Lecture notes: designing a small binder against a NUDIX hydrolase

The target is a NUDIX hydrolase from Bacteroidota, and the sequence shown may be only one domain of it. Enzymes of this family typically cleave nucleoside diphosphates linked to another group. The binder is a minibinder, a single chain of 94 residues. Everything below is computed: a model, not an assay, supplies both the structures and the verdicts, so whether any of these designs really binds is unknown.

Target sequence: MKLFLSILLFSFFQYTSAQSVNEIQIFNRLIFQNSNNEILVVKIKNTDFWVTPGLYQNSEQTMRQGLDSIAMTYGIKIKELKLNGIFTLNRELNNKKSTSIRNIFTATYPGGKLKTPEIIEKTKWVEIDEALTIISFPHINLMLDKVMKEDNKVWGGSLLQFRDNGSWKSKITEEFYELSVICK

The site is mostly strands and loops. Its basic residues include K45, R29, R91, K96, R102 and R163, with E23 and E118 as acidic exceptions. Between the charges lie greasy and aromatic surfaces: I44, F49, Y56, L93, I119, F137 and W168. A binder here has to satisfy both characters at once.

Starting sequence: RRRRRSDDDEEDDERALRIARRLARAAARGDADRARRILRRHGSLLADSLERFLLGNGAYDRAGEIVRAVMRAYRVRKEPLPDDFFILIQLFYD

Folding the sequences together gives this model.
């Protein structure tokens, strides 16, 4: 009995470990666009990093609830939400790999006065080409360069983020392809 | 007895989170000397756990706890981030 019980417990632990090993995180990036075809870029407090709004998907919120919650921290109620891209981002650091899915959503900014969330130092509206010079992360710039310039489509693709000569680099590892056309 | 490396990592991760909370409290009080001592003594433990959280199963809430404690502590100390932390913090914000 004791040996049989030990075998069952060992099998259970192996199953539990296998179930937790390869969870892939989903990051939902939310691009606000105004009537001048500018997008919102934001600087994170206590960093030099410029990004766009977004959040990791979590088990406490649906995807829409999460997007709405982030928009509200900027004082925005989302009215026209669109999916413009779904990308795989692989990362390499110290011979380790991880994977995340990067969803790119766009939403129309209705105008009015923005709120600045507590974790954000400042916000700026910029044209897409200027945004690509401000945003601190190359994979974001590669995705936005396609998604915002061909915004009548839903794009797919894959990227690799890695260290090279003391900085983060990214490259396209699967050529971007059209998943769908956005009809109006 | 078999998964010793993974069990050791879990123990280290729990300890790193407790240390991050101590660091956050010191930073919140503006206690630069205590923040400096914690980082000097436990910096590699914090960095190792942060890397596991970011590159493992995406434990981004736990990663965020370490990142915020470290960022505030380095600002209170008015010192630049060590390269090892800067690399990992970039991954957290991307």

In the starting model, the binder uses helices 2, 3 and 4 and its C-terminal end. This design is the first parent sequence, and each mutant is compared with the parent of its moment.

1. The likely effect of L54M+Y93F is that binding gets neither stronger nor weaker. L54 is on helix 2 and Y93 near the end of helix 4. L54 only grazes target R91 and S98; M54 reaches Y56, and its backbone hydrogen-bonds to Q25. Y93 touches I44, T47, F49 and F137, whereas F93 keeps I44 and adds I119. The binder also shifts on the target, and E51 loses its hydrogen bond to N94. Gains and losses plausibly offset each other. The parent sequence is unchanged.

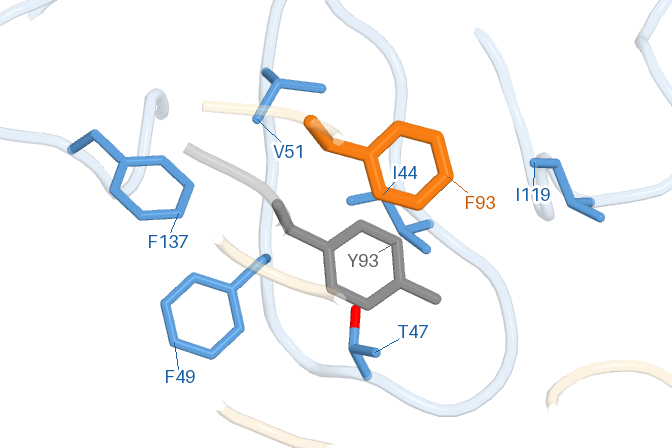
Close-up of Y93F, old side chain in gray, new one in orange and target residues in blue, including I44, F49, I119 and F137. Only one of the repeated predictions is pictured each time, with dashes for its possible hydrogen bonds; the text counts only contacts that most of the models share.

2. The short version for E51S+R75E+I87L: likely worse binding. E51, on helix 2, makes a hydrogen bond to target N94 and a salt bridge with K96; S51 has no lasting contact. On helix 3, R75 hydrogen-bonds to N46, while E75 forms a salt bridge with K45. On helix 4, L87 still touches R163 and W168 and adds L93, but the backbone hydrogen bond to W168 is gone. The lost charge pairing at 51 may contribute, though the three mutations can't be separated here. The parent stays.

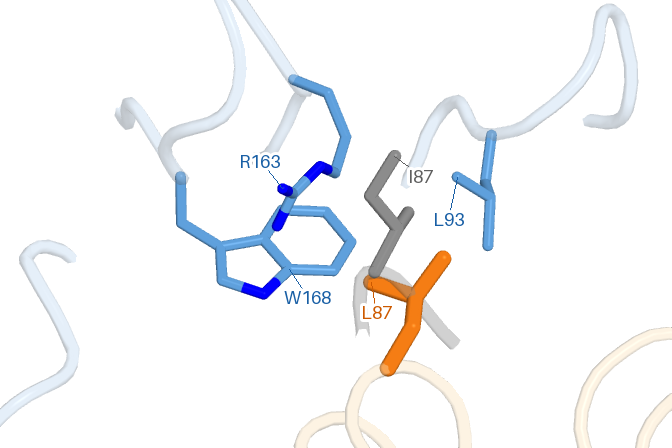
Close-up of I87L with target residues L93, R163 and W168.

3. Note: R2H+D94R is expected to weaken the complex with the target, and by a large margin. R2 lies in the flexible start of the binder and has no steady contact. D94, the last residue, does a great deal: its backbone hydrogen-bonds to target R29, R102 and H139, and its side chain forms salt bridges with R91 and R102 and a hydrogen bond to Q161. For this mutant the model finds no placement it trusts, so the new contacts can't be read. Putting a positive charge among arginines probably hurts, but R2H came along too. The parent stays.

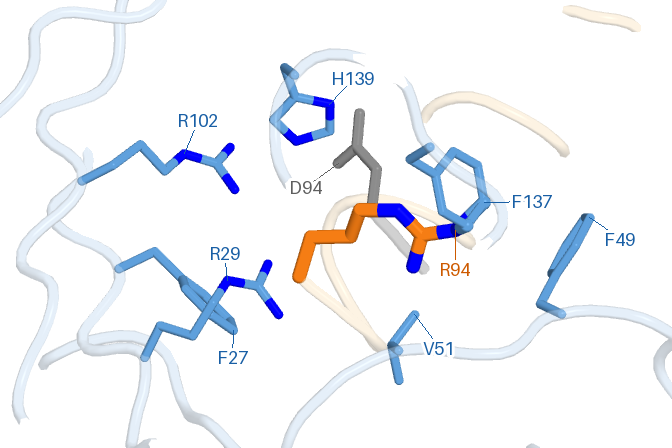
Close-up of D94R with target residues including R29, R102, F137 and H139.

4. So here's the deal with the E51K variant: it is predicted to bind the target worse. This mutant changes one residue, so the result belongs to position 51 on helix 2. E51 pairs with target K96 and hydrogen-bonds to N94; K51 keeps no steady contact with either. The backbone hydrogen bond from I87 to W168 also disappears. The likely reason is charge: lysine facing lysine repels where glutamate attracted. The parent keeps E51.

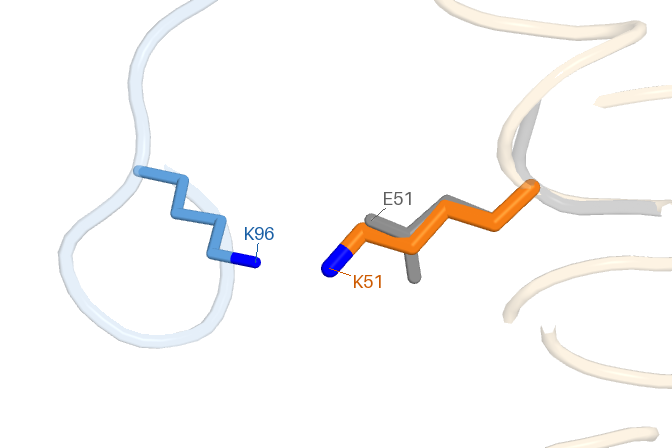
Close-up of E51K with target residue K96, the old binder laid onto the new pose.

5. Status of L54Y+I87F: predicted affinity diminished versus the parent sequence. Y54, on helix 2, looks productive, with a hydrogen bond to target Y56, contact with that same ring, and a backbone hydrogen bond to Q25. On helix 4, F87 still rests on R163 and W168, as I87 does, but without the backbone hydrogen bond to W168. E51 also loses its bond to N94. The bulkier ring at 87 may disturb the fit, but the pair can't be untangled. More contacts at one position don't guarantee a better complex. The parent stays.

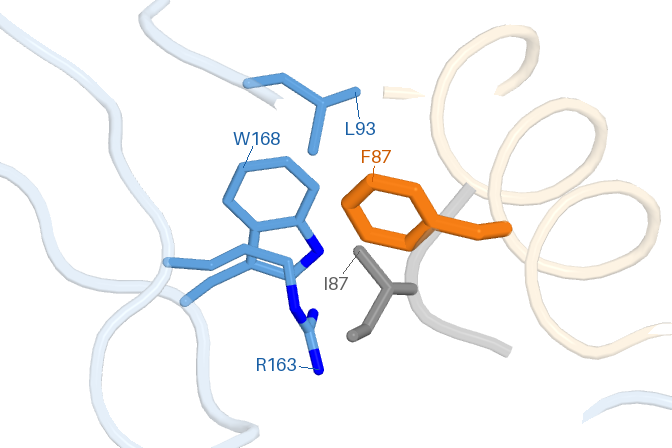
Close-up of I87F with target residues L93, R163 and W168.

6. I87L+L88V+D94E is likely, relative to the parent sequence, strongly detrimental to binding the target. I87 and L88 are neighbors on helix 4: I87 sits against target R163 and W168, while L88 only brushes L93. D94 is the C-terminal residue with the dense set of bonds described above. The mutation to E94 keeps the negative charge but lengthens the side chain. The model gives no trustworthy placement, so the contacts can't say which mutation does the damage. The parent stays.

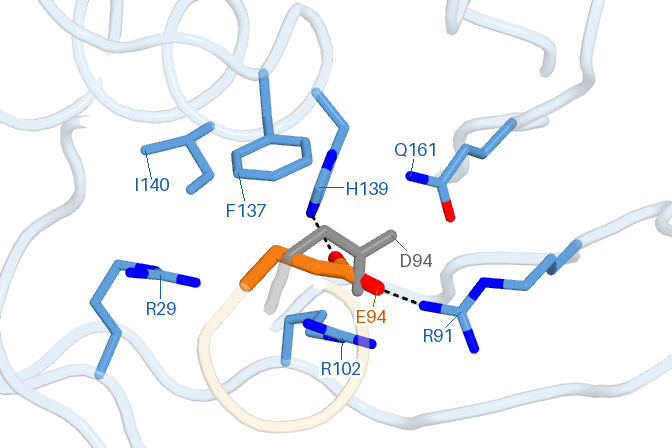
Close-up of D94E with target residues including R29, R91, R102, H139 and Q161.

7. The likely effect of N57K+R75N is that binding gets neither stronger nor weaker. N57, at the end of helix 2, lightly touches target N22, E23 and Q25; K57 keeps only a light touch on E23. On helix 3, R75 has a hydrogen bond to N46, and N75 just grazes that residue. F86 gains T47 and Y93 gains I119, while Q90 and the backbone of I87 let go of W168. Since R75's hydrogen bond can go without a predicted penalty in this pair, it's probably not essential. The parent stays.

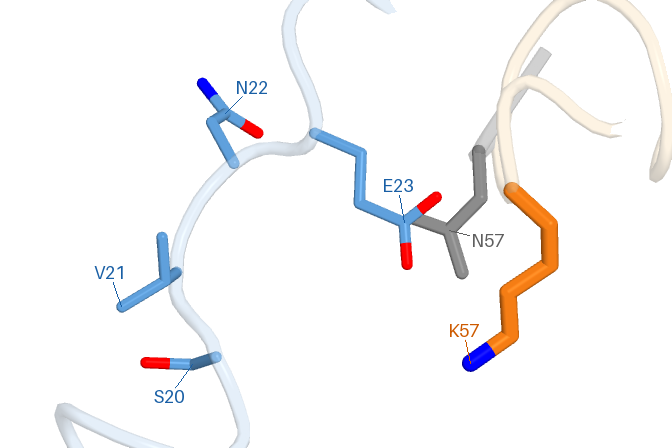
Close-up of N57K with target residues S20, V21, N22 and E23.

8. The short version for Y60R: likely worse binding. Y60, on helix 3, lies against target Y56. R60 still touches Y56 and adds a hydrogen bond to it, so the local picture looks richer. Elsewhere, two backbone hydrogen bonds vanish, from I87 to W168 and from D94 to H139. As a single mutation, this isolates position 60. A likely factor is the swap of an aromatic ring for a positive charge on a site already rich in arginine and lysine. The parent keeps Y60.

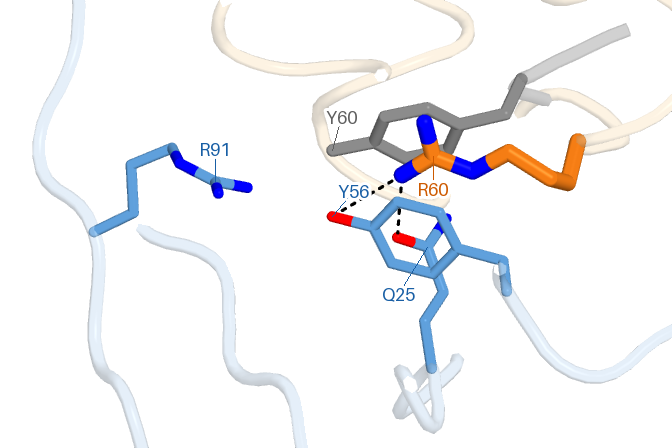
Close-up of Y60R with target residues Q25, Y56 and R91.

9. Note: E51T+Q90I+Y93K is expected to weaken the complex with the target severely. T51 removes the charge that pairs with K96. On helix 4, Q90 hydrogen-bonds to target W168 and touches F49, a polar role that isoleucine's side chain can't fill. Y93 sits among I44, T47, F49 and F137, where K93 would place a charge in largely greasy surroundings. That is a plausible problem, but the model settles on no reliable pose and the three mutations share the result. The parent stays.

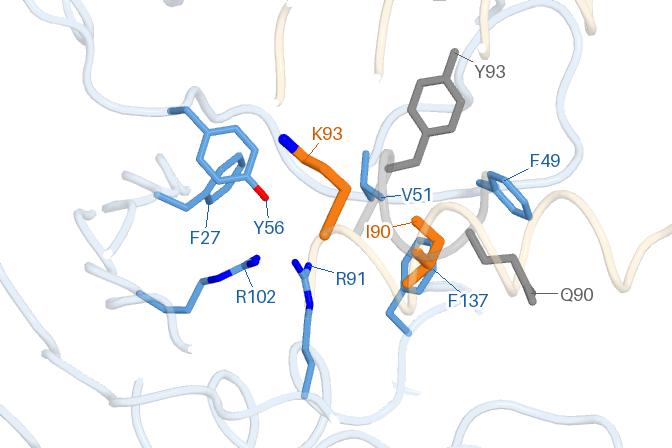
Close-up of Q90I and Y93K, the mutant laid onto the earlier design's pose, with target residues including F49, Y56 and F137.

10. So here's the deal with the Y93L+D94I variant: it is predicted to bind the target about the same. L93 keeps target I44 and picks up I119. I94 loses the salt bridges to R91 and R102 and the hydrogen bond to Q161, yet its backbone still bonds to R29, R102 and H139, and its side chain touches F137, H139 and W168. The pose shifts, and I87 and Q90 come away from W168. The retained backbone bonds may help explain why losing the charge costs so little here. The parent stays.

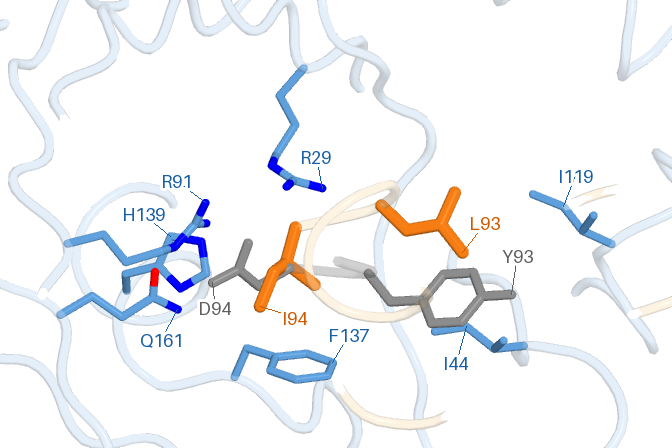
Close-up of D94I and Y93L with target residues including R29, I44, I119, F137 and H139.

11. Status of E51I+L55R+F86W: predicted affinity greatly diminished versus the parent sequence. E51 and L55 are one turn apart on helix 2, the first paired with target K96, the second resting on L93. F86, on helix 4, sits against F49. The mutant removes the acid, puts a positive charge where a greasy side chain sat, and enlarges the ring at 86. Charge is the likelier trouble on this basic patch, but with no dependable pose the blame can't be divided. The parent stays.

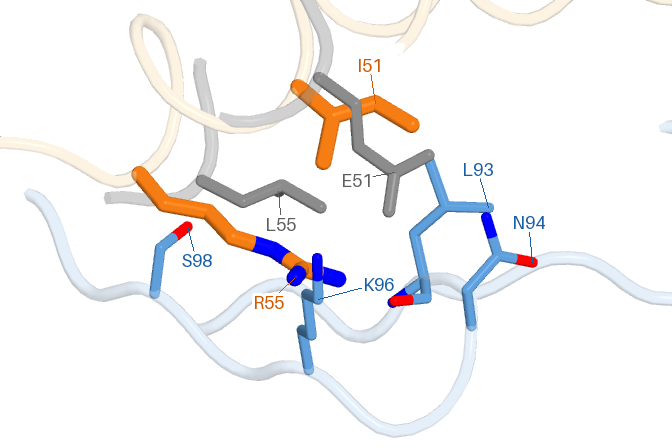
Close-up of L55R and E51I, the mutant laid onto the earlier design's pose, with target residues L93, N94, K96 and S98.

12. Y60H+R75E is likely, relative to the parent sequence, beneficial for binding the target. Both residues are on helix 3. H60 keeps contact with target Y56 and adds Q25. E75 trades the hydrogen bond to N46 for a salt bridge with K45. Nearby, R72 pairs with E118 and L55 reaches R91, though I87 and Q90 lose W168. Opposite charges at 75 and K45 are a sensible reason, but R75E also appeared in a losing mutant, and neither mutation is tested alone. Both carry forward into the new parent.

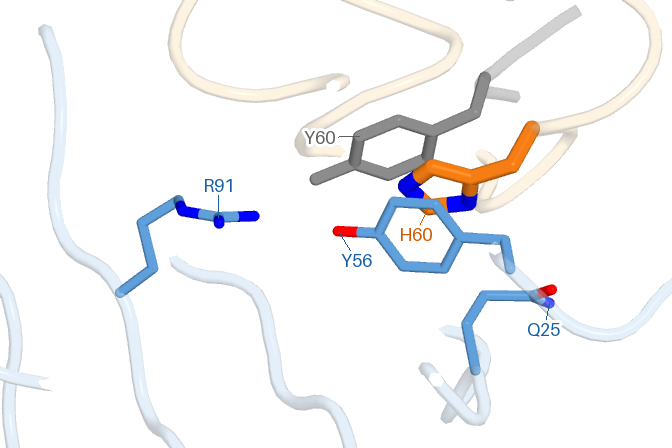
Close-up of Y60H with target residues Q25, Y56 and R91.

13. The likely effect of D94G is that binding gets stronger. G94 gives up the salt bridges to target R91 and R102, the hydrogen bond to Q161 and the contacts with F137 and H139. It keeps all three backbone hydrogen bonds, to R29, R102 and H139. I87 regains W168, F86 regains F49, and M71 reaches I44. The contacts don't fully explain why losing so much side chain helps; perhaps the small residue lets the chain end settle more easily. G94 joins H60 and E75 in the parent.

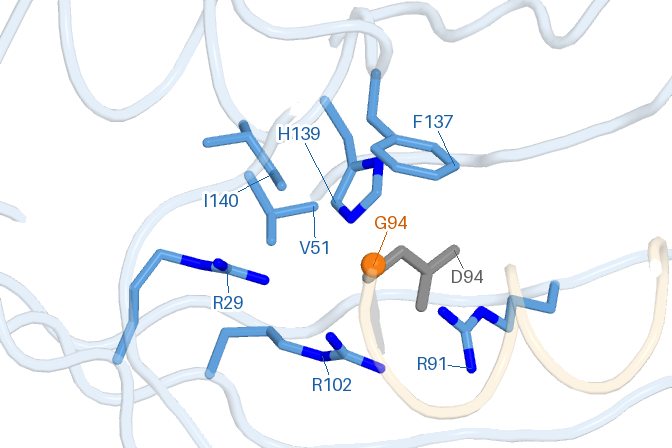
Close-up of D94G with target residues including R29, R91, R102, F137 and H139.

14. The short version for G56D+L81I+F86L: likely better binding. G56, on helix 2, only brushes target E23, while D56 forms a salt bridge with K96, the lysine that E51 already engages. L81, in the loop before helix 4, skims N46 and T47; I81 makes firmer contact with N46. L86 holds on to T47 and F49 with a smaller side chain. The added acid beside K96 is the clearest new interaction, though the gain belongs to the trio. All three carry forward.

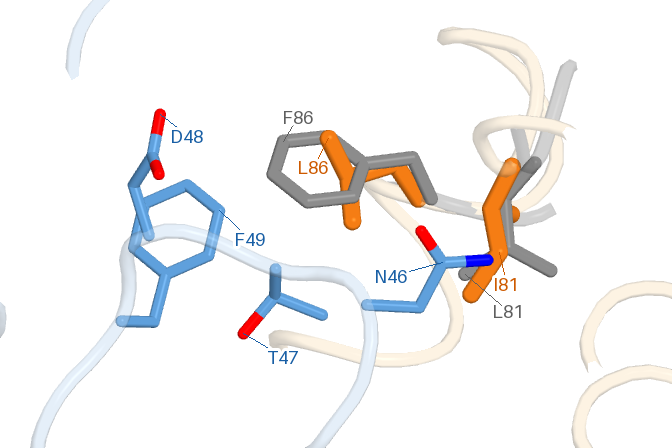
Close-up of F86L and L81I with target residues N46, T47, D48 and F49.

15. Note: E51D+G58A+L91I is expected to weaken the complex with the target by a large margin. D51 retains the charge but loses both N94 and K96, touching L93 instead. A58, in the loop after helix 2, has a backbone hydrogen bond to Q25 and touches Y56. On helix 4, I91 loses W168, and its backbone hydrogen bond moves from R91 to Y56. H60 also leaves Y56. Aspartate's shorter side chain may no longer reach K96, but the three mutations share the loss. The parent stays.

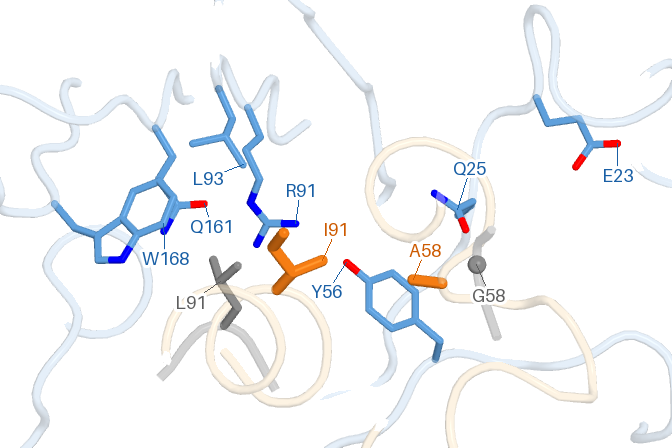
Close-up of L91I and G58A with target residues including Q25, Y56, R91, L93 and W168.

The overall best is therefore the parent left standing: the starting design with G56D, Y60H, R75E, L81I, F86L and D94G. It is predicted to bind far better than the start, with a confidently modelled interface.

Final sequence: RRRRRSDDDEEDDERALRIARRLARAAARGDADRARRILRRHGSLLADSLERFLLDNGAHDRAGEIVRAVMRAYEVRKEPIPDDFLILIQLFYG

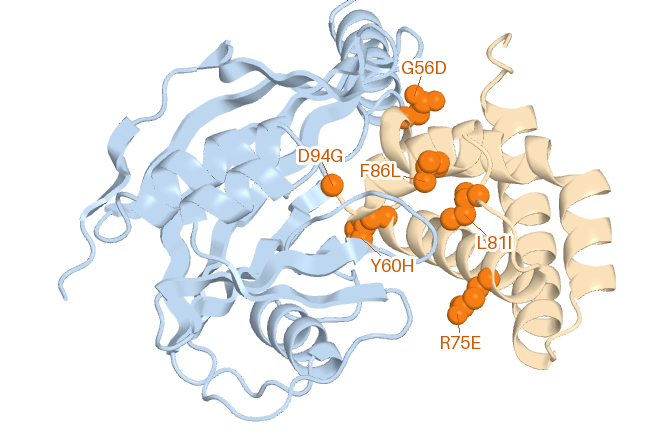
The whole final complex, target in pale blue and binder in pale orange, with side chains that differ from the start shown as orange spheres.

What does this target want from a binder? Above all, the predictions favor acids facing its lysines. E51 is the firmest case: K51 loses on its own, and S, T, I and D all appear in losing mutants. D56 adds a second partner for K96. E75 can pair with K45, but its record is mixed: one losing mix, one winning pair.

Helix 4 favors greasy side chains of the right size. Keep I87, since L and F appear only in losing mutants, though never alone. L86 does well within its trio, while W86 appears in a failing one. Position 93 tolerates F or L in neutral pairs; K93 occurs only in a failing mix. Q90 and L91 are best left alone, with the same caution about shared blame.

At position 60, H is favored alongside E75, and R is disfavored on its own. At the C-terminus, G94 is the best choice tested: its backbone bonds remain without a side chain. I94 is neutral in its pair, and R and E sit in failing mixes. The main thing to avoid is new positive charge against the basic patches, and a longer list of contacts shouldn't be taken as proof of a better binder.